Scientist: A glutamate on one of the target's helices sits in the middle of the site, beneath the antibody's heavy CDR-H2 loop. The target is a HicB family antitoxin of a type II toxin-antitoxin system, from Thermoactinomycetaceae.

Its sequence is: MMKNHYVYPVVFEQAKNNVSFYFPDFPGFVGTHETVAKGISAARDLLEEAILQYEAASKPLPSPSDPKSIKLYDPTDRIVFIDVWMPPDEKNNNE

The starting antibody Fv is: VH: QVQLVESGGGVVQPGRSLRLSCAASGFTFRYYQMHWVRQAPGKGLEWVAVILSRGSSTYYTDSVKGRFTISRDNSKNTLYLQMNTLRAEDTAVYYCARAEFDLDDHAHFYMDVWGKGTTVTVSS VL: DIQMTQSPSSLSASVGDRVTITCRASQSIGYDLNWYQQKPGKAPKLLIYAADKLQSGVPSRFSGSGSGTDFTLTISSLQPEDFATYYCQQARFFTGTFGGGTKVEIK

In silico complex, binder last:
Amino acid sequence: MMKNHYVYPVVFEQAKNNVSFYFPDFPGFVGTHETVAKGISAARDLLEEAILQYEAASKPLPSPSDPKSIKLYDPTDRIVFIDVWMPPDEKNNNE
Amino acid sequence: QVQLVESGGGVVQPGRSLRLSCAASGFTFRYYQMHWVRQAPGKGLEWVAVILSRGSSTYYTDSVKGRFTISRDNSKNTLYLQMNTLRAEDTAVYYCARAEFDLDDHAHFYMDVWGKGTTVTVSS
Amino acid sequence: DIQMTQSPSSLSASVGDRVTITCRASQSIGYDLNWYQQKPGKAPKLLIYAADKLQSGVPSRFSGSGSGTDFTLTISSLQPEDFATYYCQQARFFTGTFGGGTKVEIK
Repeated sequence: MMKNHYVYPVVFEQAKNNVSFYFPDFPGFVGTHETVAKGISAARDLLEEAILQYEAASKPLPSPSDPKSIKLYDPTDRIVFIDVWMPPDEKNNNE
Repeated sequence: QVQLVESGGGVVQPGRSLRLSCAASGFTFRYYQMHWVRQAPGKGLEWVAVILSRGSSTYYTDSVKGRFTISRDNSKNTLYLQMNTLRAEDTAVYYCARAEFDLDDHAHFYMDVWGKGTTVTVSS
Repeated sequence: DIQMTQSPSSLSASVGDRVTITCRASQSIGYDLNWYQQKPGKAPKLLIYAADKLQSGVPSRFSGSGSGTDFTLTISSLQPEDFATYYCQQARFFTGTFGGGTKVEIK
């Protein structure tokens, strides 16, 4: 069985003029954008990057965190689930 | 041996276009974020653009947004910078740089391999 | 955009001196700061990543510290080969903004 579909939670933190996001399961993969909508698109691209970097390093992917176990520090923080489709890594994907 | 070789620099008039290439060898190109960094004569380093490993997202410094396009062809191990509507202030040595990730504690990128640069001169 | 302010812009020091270079980010970048050395006519070379991690092959007289907005590069005993320009770089939020550089001249 081959898995090409991944789903992970991302936490969005609202600031005055922008949003920031981070992945509880991928420490250090963070971003900031003007809006939540742009942030969701960027988070999907960054999740693809994170999965690729773990595969490149031969590191096992962490299991996605249970939303109930994610500690939020501000009432305006939001958890969003991001899905990505990743082709198998045995060759380049022409797009 | 890991290597990056830039090409495509030259002397052009303002308003014209140039396309820079960066040929990568000695490593698995598709695993790495790639950057362009420039340095005007006598000035410091200026980050220009980044493209993620799969080519999915790009980011630019404000002074080049709408004029420059970073792209990559992972099947040819090549990074590109299309520079349109060139201005005198775009005159610089242009470096391509490979970003490596440290995943030990939290992910952190750094530019561990640089090319020797290619010179772009924009003047009449 | 994150602005990186580096100081001093230049300094002169003698071989054996302790040299300190500072870098300030316009907003918190956690530990996502790199230091590079550049000699005239050459591409930059990585010294320190993630604020305080020494790159392989870099002499132990180089060290980095700081977090949040304030960061420091220290050369504990300046050597003749350390005559160069030093740049900080933020490595948060997909971008890689550089500081203005610090030129270190041997007195």

Colleague: That is Glu49, numbering sequentially along each chain, as we do for the antibody too. The site also takes in the target's loop at Pro27 to Phe29 and the strand that follows. All structures and outcomes here are computed predictions, and none is an assay measurement.

Scientist: What does heavy p.Tyr31Pro do, in CDR-H1?

Colleague: The modelled interaction gets much weaker. Tyrosine lies against the target's Leu52 and Ala56, while proline keeps only the backbone hydrogen bond to target Gln53. Several CDR-H2 contacts also vanish, so the ring may help seat both loops.

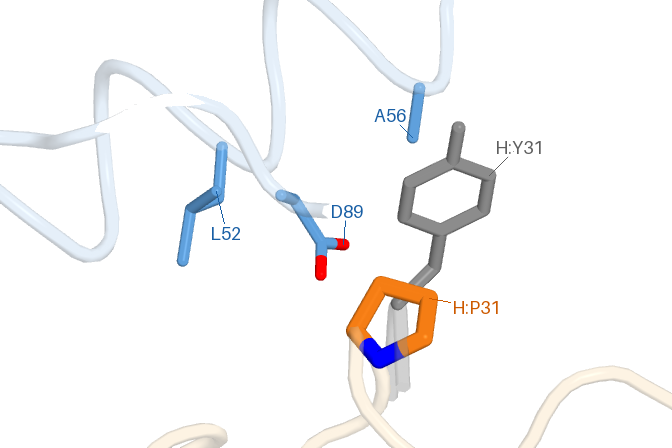
Heavy p.Tyr31Pro, with the old side chain gray, the new one orange, and target Leu52, Ala56 and Asp89 blue. The close-ups each come from a single predicted structure, whose polar contacts are dashed; the text goes by what most predictions agree on, which may be fewer bonds.

Scientist: And light p.Phe93Leu, in CDR-L3?

Colleague: It scores about level with the start, which we keep. Phenylalanine rests on target Val30, whereas leucine only grazes Val30 and Gly31, so this contact seems to contribute little.

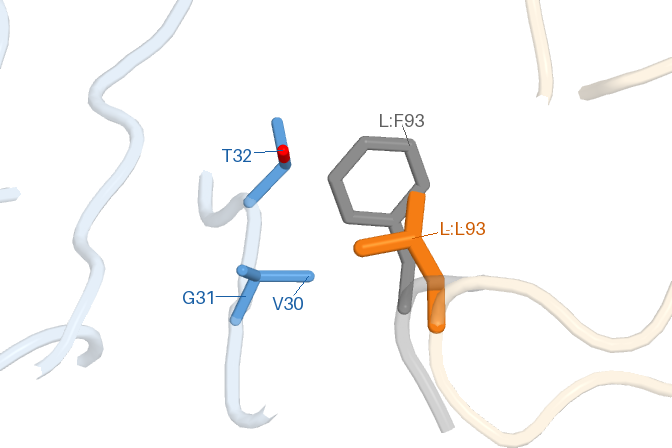
Light p.Phe93Leu beside target Val30, Gly31 and Thr32.

Scientist: What about its neighbor, light p.Phe94Ser?

Colleague: That is predicted to strengthen binding, and it becomes the best design so far. Serine gives up most of the ring's contact with target Leu46, and heavy Arg54 stops packing against target Glu48. Those losses don't explain the gain, though the bulky ring may have been an awkward fit.

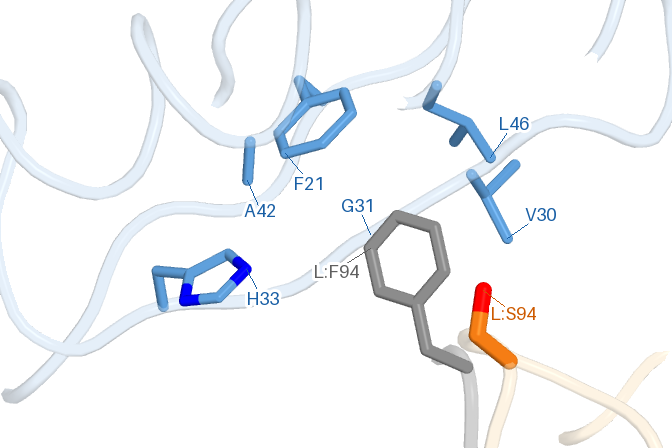
Light p.Phe94Ser among target Phe21, Val30, Gly31, His33, Ala42 and Leu46.

Scientist: With that serine in place, how does heavy p.Leu52Phe fare in CDR-H2?

Colleague: It outperforms the best design so far in silico and is carried forward. Leucine covers target Asp45 and Glu49, and phenylalanine also reaches Leu46, plausibly burying more of the helix. Heavy Arg54 regains target Glu48 and heavy Ser56 hydrogen-bonds to it, although contacts with target Met86 and Glu90 go.

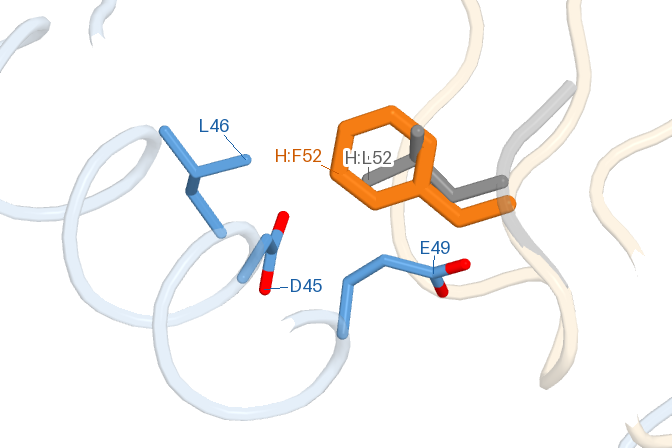
Heavy p.Leu52Phe with target Asp45, Leu46 and Glu49.

Scientist: What happens with light p.Phe93Trp?

Colleague: The score is essentially unchanged, so phenylalanine stays. By now it lies along target Val30, Gly31 and Thr32, and tryptophan's larger ring covers the same stretch of strand.

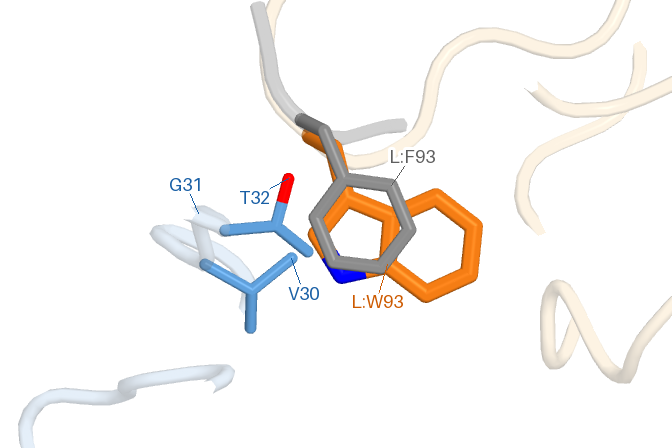
Light p.Phe93Trp alongside target Val30, Gly31 and Thr32.

Scientist: And heavy p.Ile51Asn, in CDR-H2?

Colleague: It scores far below the best design so far. Neither residue makes lasting contact with the target, but heavy Ser56 loses its hold on target Asp45. Isoleucine probably supports the loop from within, a job that suits a polar amide poorly.

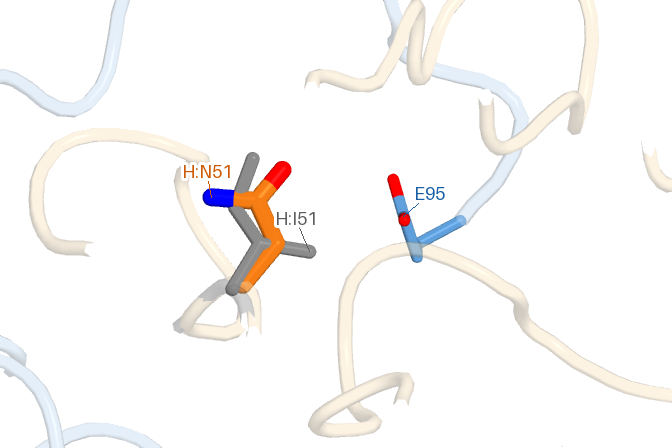
Heavy p.Ile51Asn, shown with target Glu95.

Scientist: In CDR-H3, what does heavy p.Leu103Pro give?

Colleague: It is predicted to weaken binding greatly. Leucine nestles among target Phe29, Gln53, Tyr54 and Lys59, and with proline the antibody cannot be placed reliably. Proline could both shorten that hydrophobic reach and distort the loop.

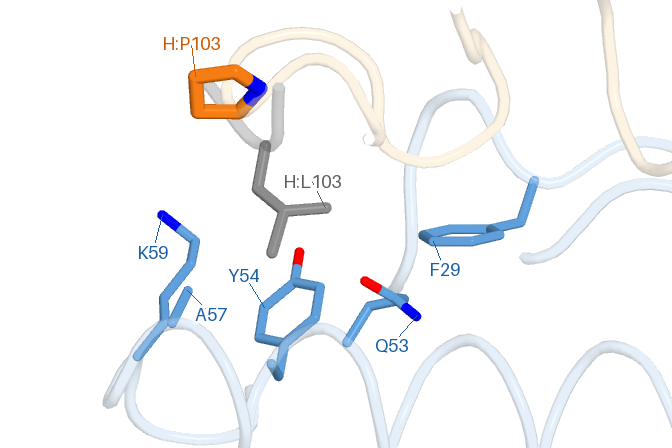
Heavy p.Leu103Pro laid onto the earlier design's pose, with target Phe29, Gln53, Tyr54, Ala57 and Lys59.

Scientist: How about heavy p.Arg54Leu, in CDR-H2?

Colleague: This design is superior by the score and becomes the best so far. Both side chains touch target Glu48, Leu52 and Pro87, which suggests the patch mainly needs hydrocarbon cover. Heavy Tyr59 gains a hydrogen bond to target His33 and heavy His106 settles against target Pro27, while heavy Gln33 loses its hydrogen bond to target Glu49.

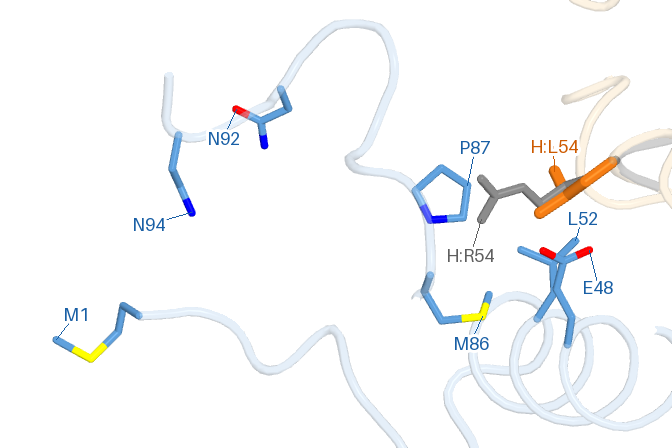
Heavy p.Arg54Leu with nearby target residues including Glu48, Leu52, Met86 and Pro87.

Scientist: Next door, what does heavy p.Ser53Pro do?

Colleague: It underperforms badly in silico. Serine hydrogen-bonds to target Glu49 through both backbone and side chain, and to target Gln53 as well. Proline has neither a backbone NH nor a hydroxyl, which may be why no dependable binding arrangement emerges.

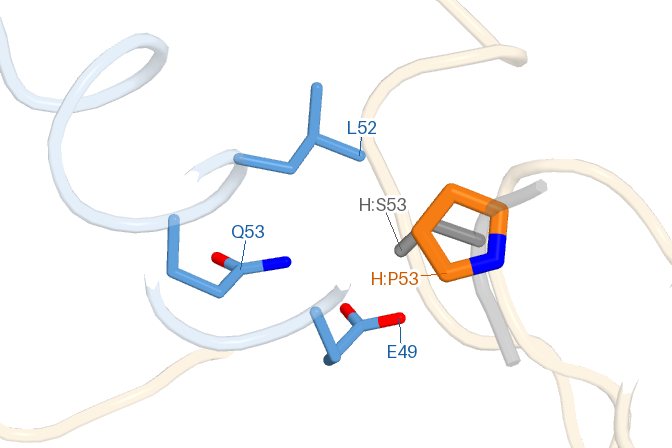
Heavy p.Ser53Pro laid onto the earlier design's pose, with target Glu49, Leu52 and Gln53.

Scientist: And heavy p.Leu54Glu?

Colleague: The modelled interaction gets weaker, so leucine stays. Glutamate keeps target Leu52 but lets go of Glu48 and Pro87, and heavy Tyr31 slips off target Leu52. Hydrogen bonds gained by heavy Gln33 and Leu103 don't compensate. An acid beside target Glu48 is probably repelled.

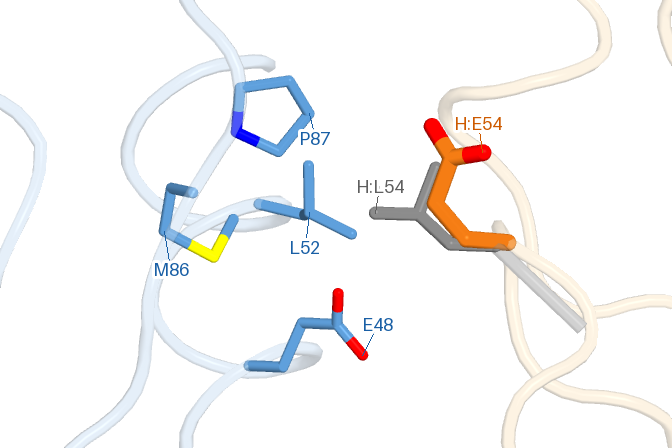
Heavy p.Leu54Glu with target Glu48, Leu52, Met86 and Pro87.

Scientist: What comes of heavy p.Phe52Asn?

Colleague: It is far inferior by the score. The ring spans target Asp45, Leu46 and Glu49, but asparagine merely brushes Glu49, and heavy Tyr31, Gln33 and Ser53 each lose a contact. Taken with the earlier leucine, this suggests that hydrophobic bulk matters here despite the surrounding acids.

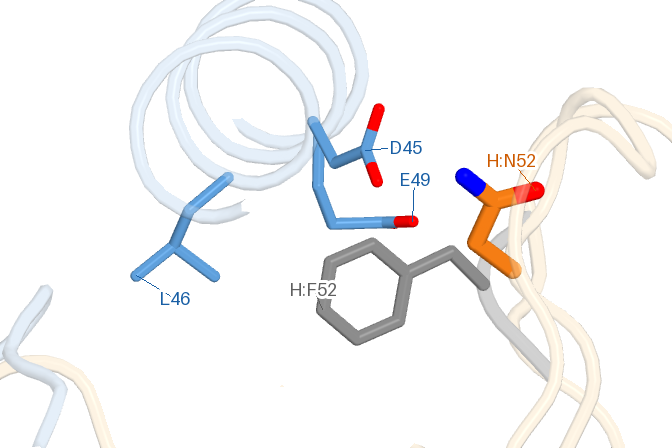
Heavy p.Phe52Asn with target Asp45, Leu46 and Glu49.

Scientist: Back in CDR-H3, how does heavy p.Ala107Leu do?

Colleague: Predicted binding weakens sharply. Alanine fits against target Gly28 and Phe29, with a backbone-to-backbone hydrogen bond to Pro27. Leucine retains only Phe29, and heavy Gln33 and Tyr59 also lose contacts. The larger side chain probably holds the two backbones apart.

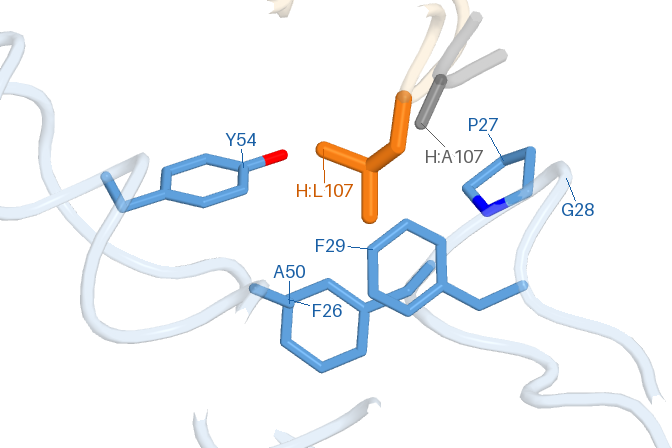
Heavy p.Ala107Leu among target Phe26, Pro27, Gly28, Phe29, Ala50 and Tyr54.

Scientist: And light p.Phe93Ala?

Colleague: It roughly matches the best design so far in silico and is not kept. Alanine leaves target Gly31 and Thr32 and hardly reaches Val30, and heavy Tyr59 loses its hydrogen bond to target His33. With leucine and tryptophan also neutral, size seems unimportant here.

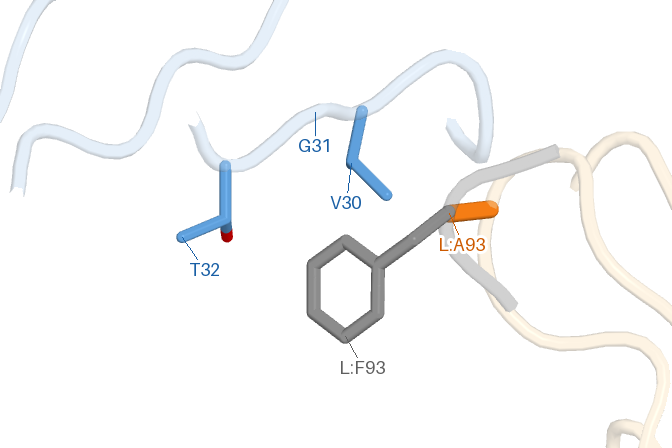
Light p.Phe93Ala beside target Val30, Gly31 and Thr32.

Scientist: What about heavy p.Ser53Ile?

Colleague: It scores far lower, and again the prediction finds no reliable placement. Isoleucine keeps the backbone NH but swaps the hydroxyl for branched bulk. Since proline fares similarly, a small polar side chain seems needed against target Glu49 and Gln53.

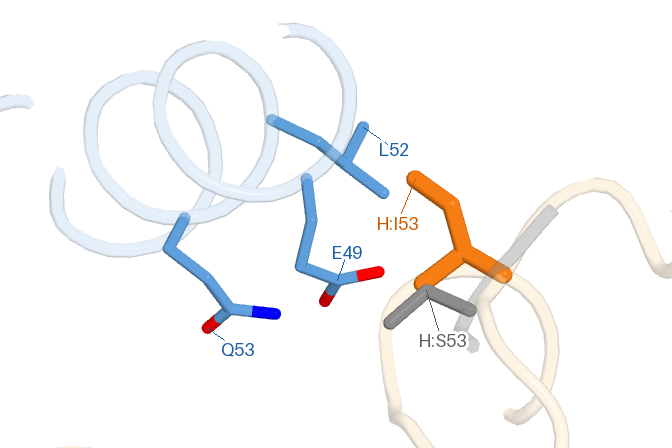
Heavy p.Ser53Ile laid onto the earlier design's pose, with target Glu49, Leu52 and Gln53.

Scientist: And heavy p.Ser56Ile, in the same loop?

Colleague: The modelled interaction becomes far weaker. Serine touches target Asp45 and hydrogen-bonds to Glu48, while isoleucine holds neither. Heavy Ser53 picks up target Leu52, but heavy His106 loses target Pro27. This acidic spot apparently prefers a hydroxyl.

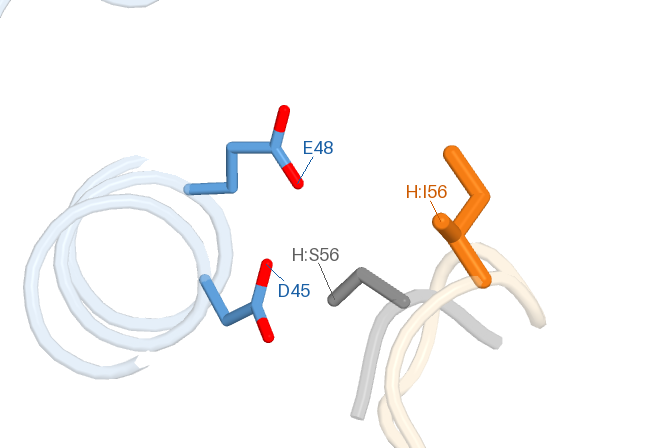
Heavy p.Ser56Ile with target Asp45 and Glu48.

Scientist: Which design comes out best overall?

Colleague: The one with heavy p.Leu52Phe + p.Arg54Leu and light p.Phe94Ser. It scores far above the start, and its interface is predicted with confidence.

Its sequence is: VH: QVQLVESGGGVVQPGRSLRLSCAASGFTFRYYQMHWVRQAPGKGLEWVAVIFSLGSSTYYTDSVKGRFTISRDNSKNTLYLQMNTLRAEDTAVYYCARAEFDLDDHAHFYMDVWGKGTTVTVSS VL: DIQMTQSPSSLSASVGDRVTITCRASQSIGYDLNWYQQKPGKAPKLLIYAADKLQSGVPSRFSGSGSGTDFTLTISSLQPEDFATYYCQQARFSTGTFGGGTKVEIK

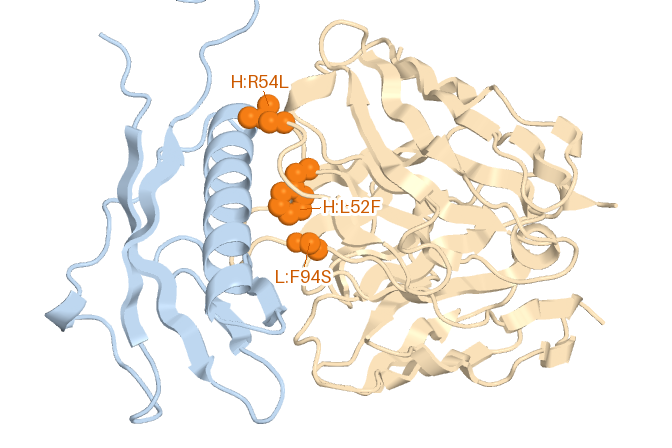
The final complex, with the target pale blue, the antibody pale orange, and side chains that differ from the start as orange spheres.

Scientist: So what does this target want from a binder?

Colleague: The predictions favor a CDR-H2 that mixes hydrophobic and small polar side chains along the acidic helix. Heavy Phe52 covers target Asp45, Leu46 and Glu49, and heavy Leu54 covers target Glu48, Leu52 and Pro87. Serines at heavy 53 and 56 supply hydrogen bonds, with heavy Ile51 apparently bracing the loop. On either side, the predictions favor heavy Tyr31 against the helix, heavy Leu103 against target Phe29 and Tyr54, and a small heavy Ala107 that lets the backbone meet target Pro27. Serine is preferred to phenylalanine at light 94, while light 93 tolerates every size tried.

They argue against proline at heavy 31, 53 and 103, asparagine at heavy 51 and 52, an acid at heavy 54, and added hydrophobic bulk at heavy 53, 56 and 107.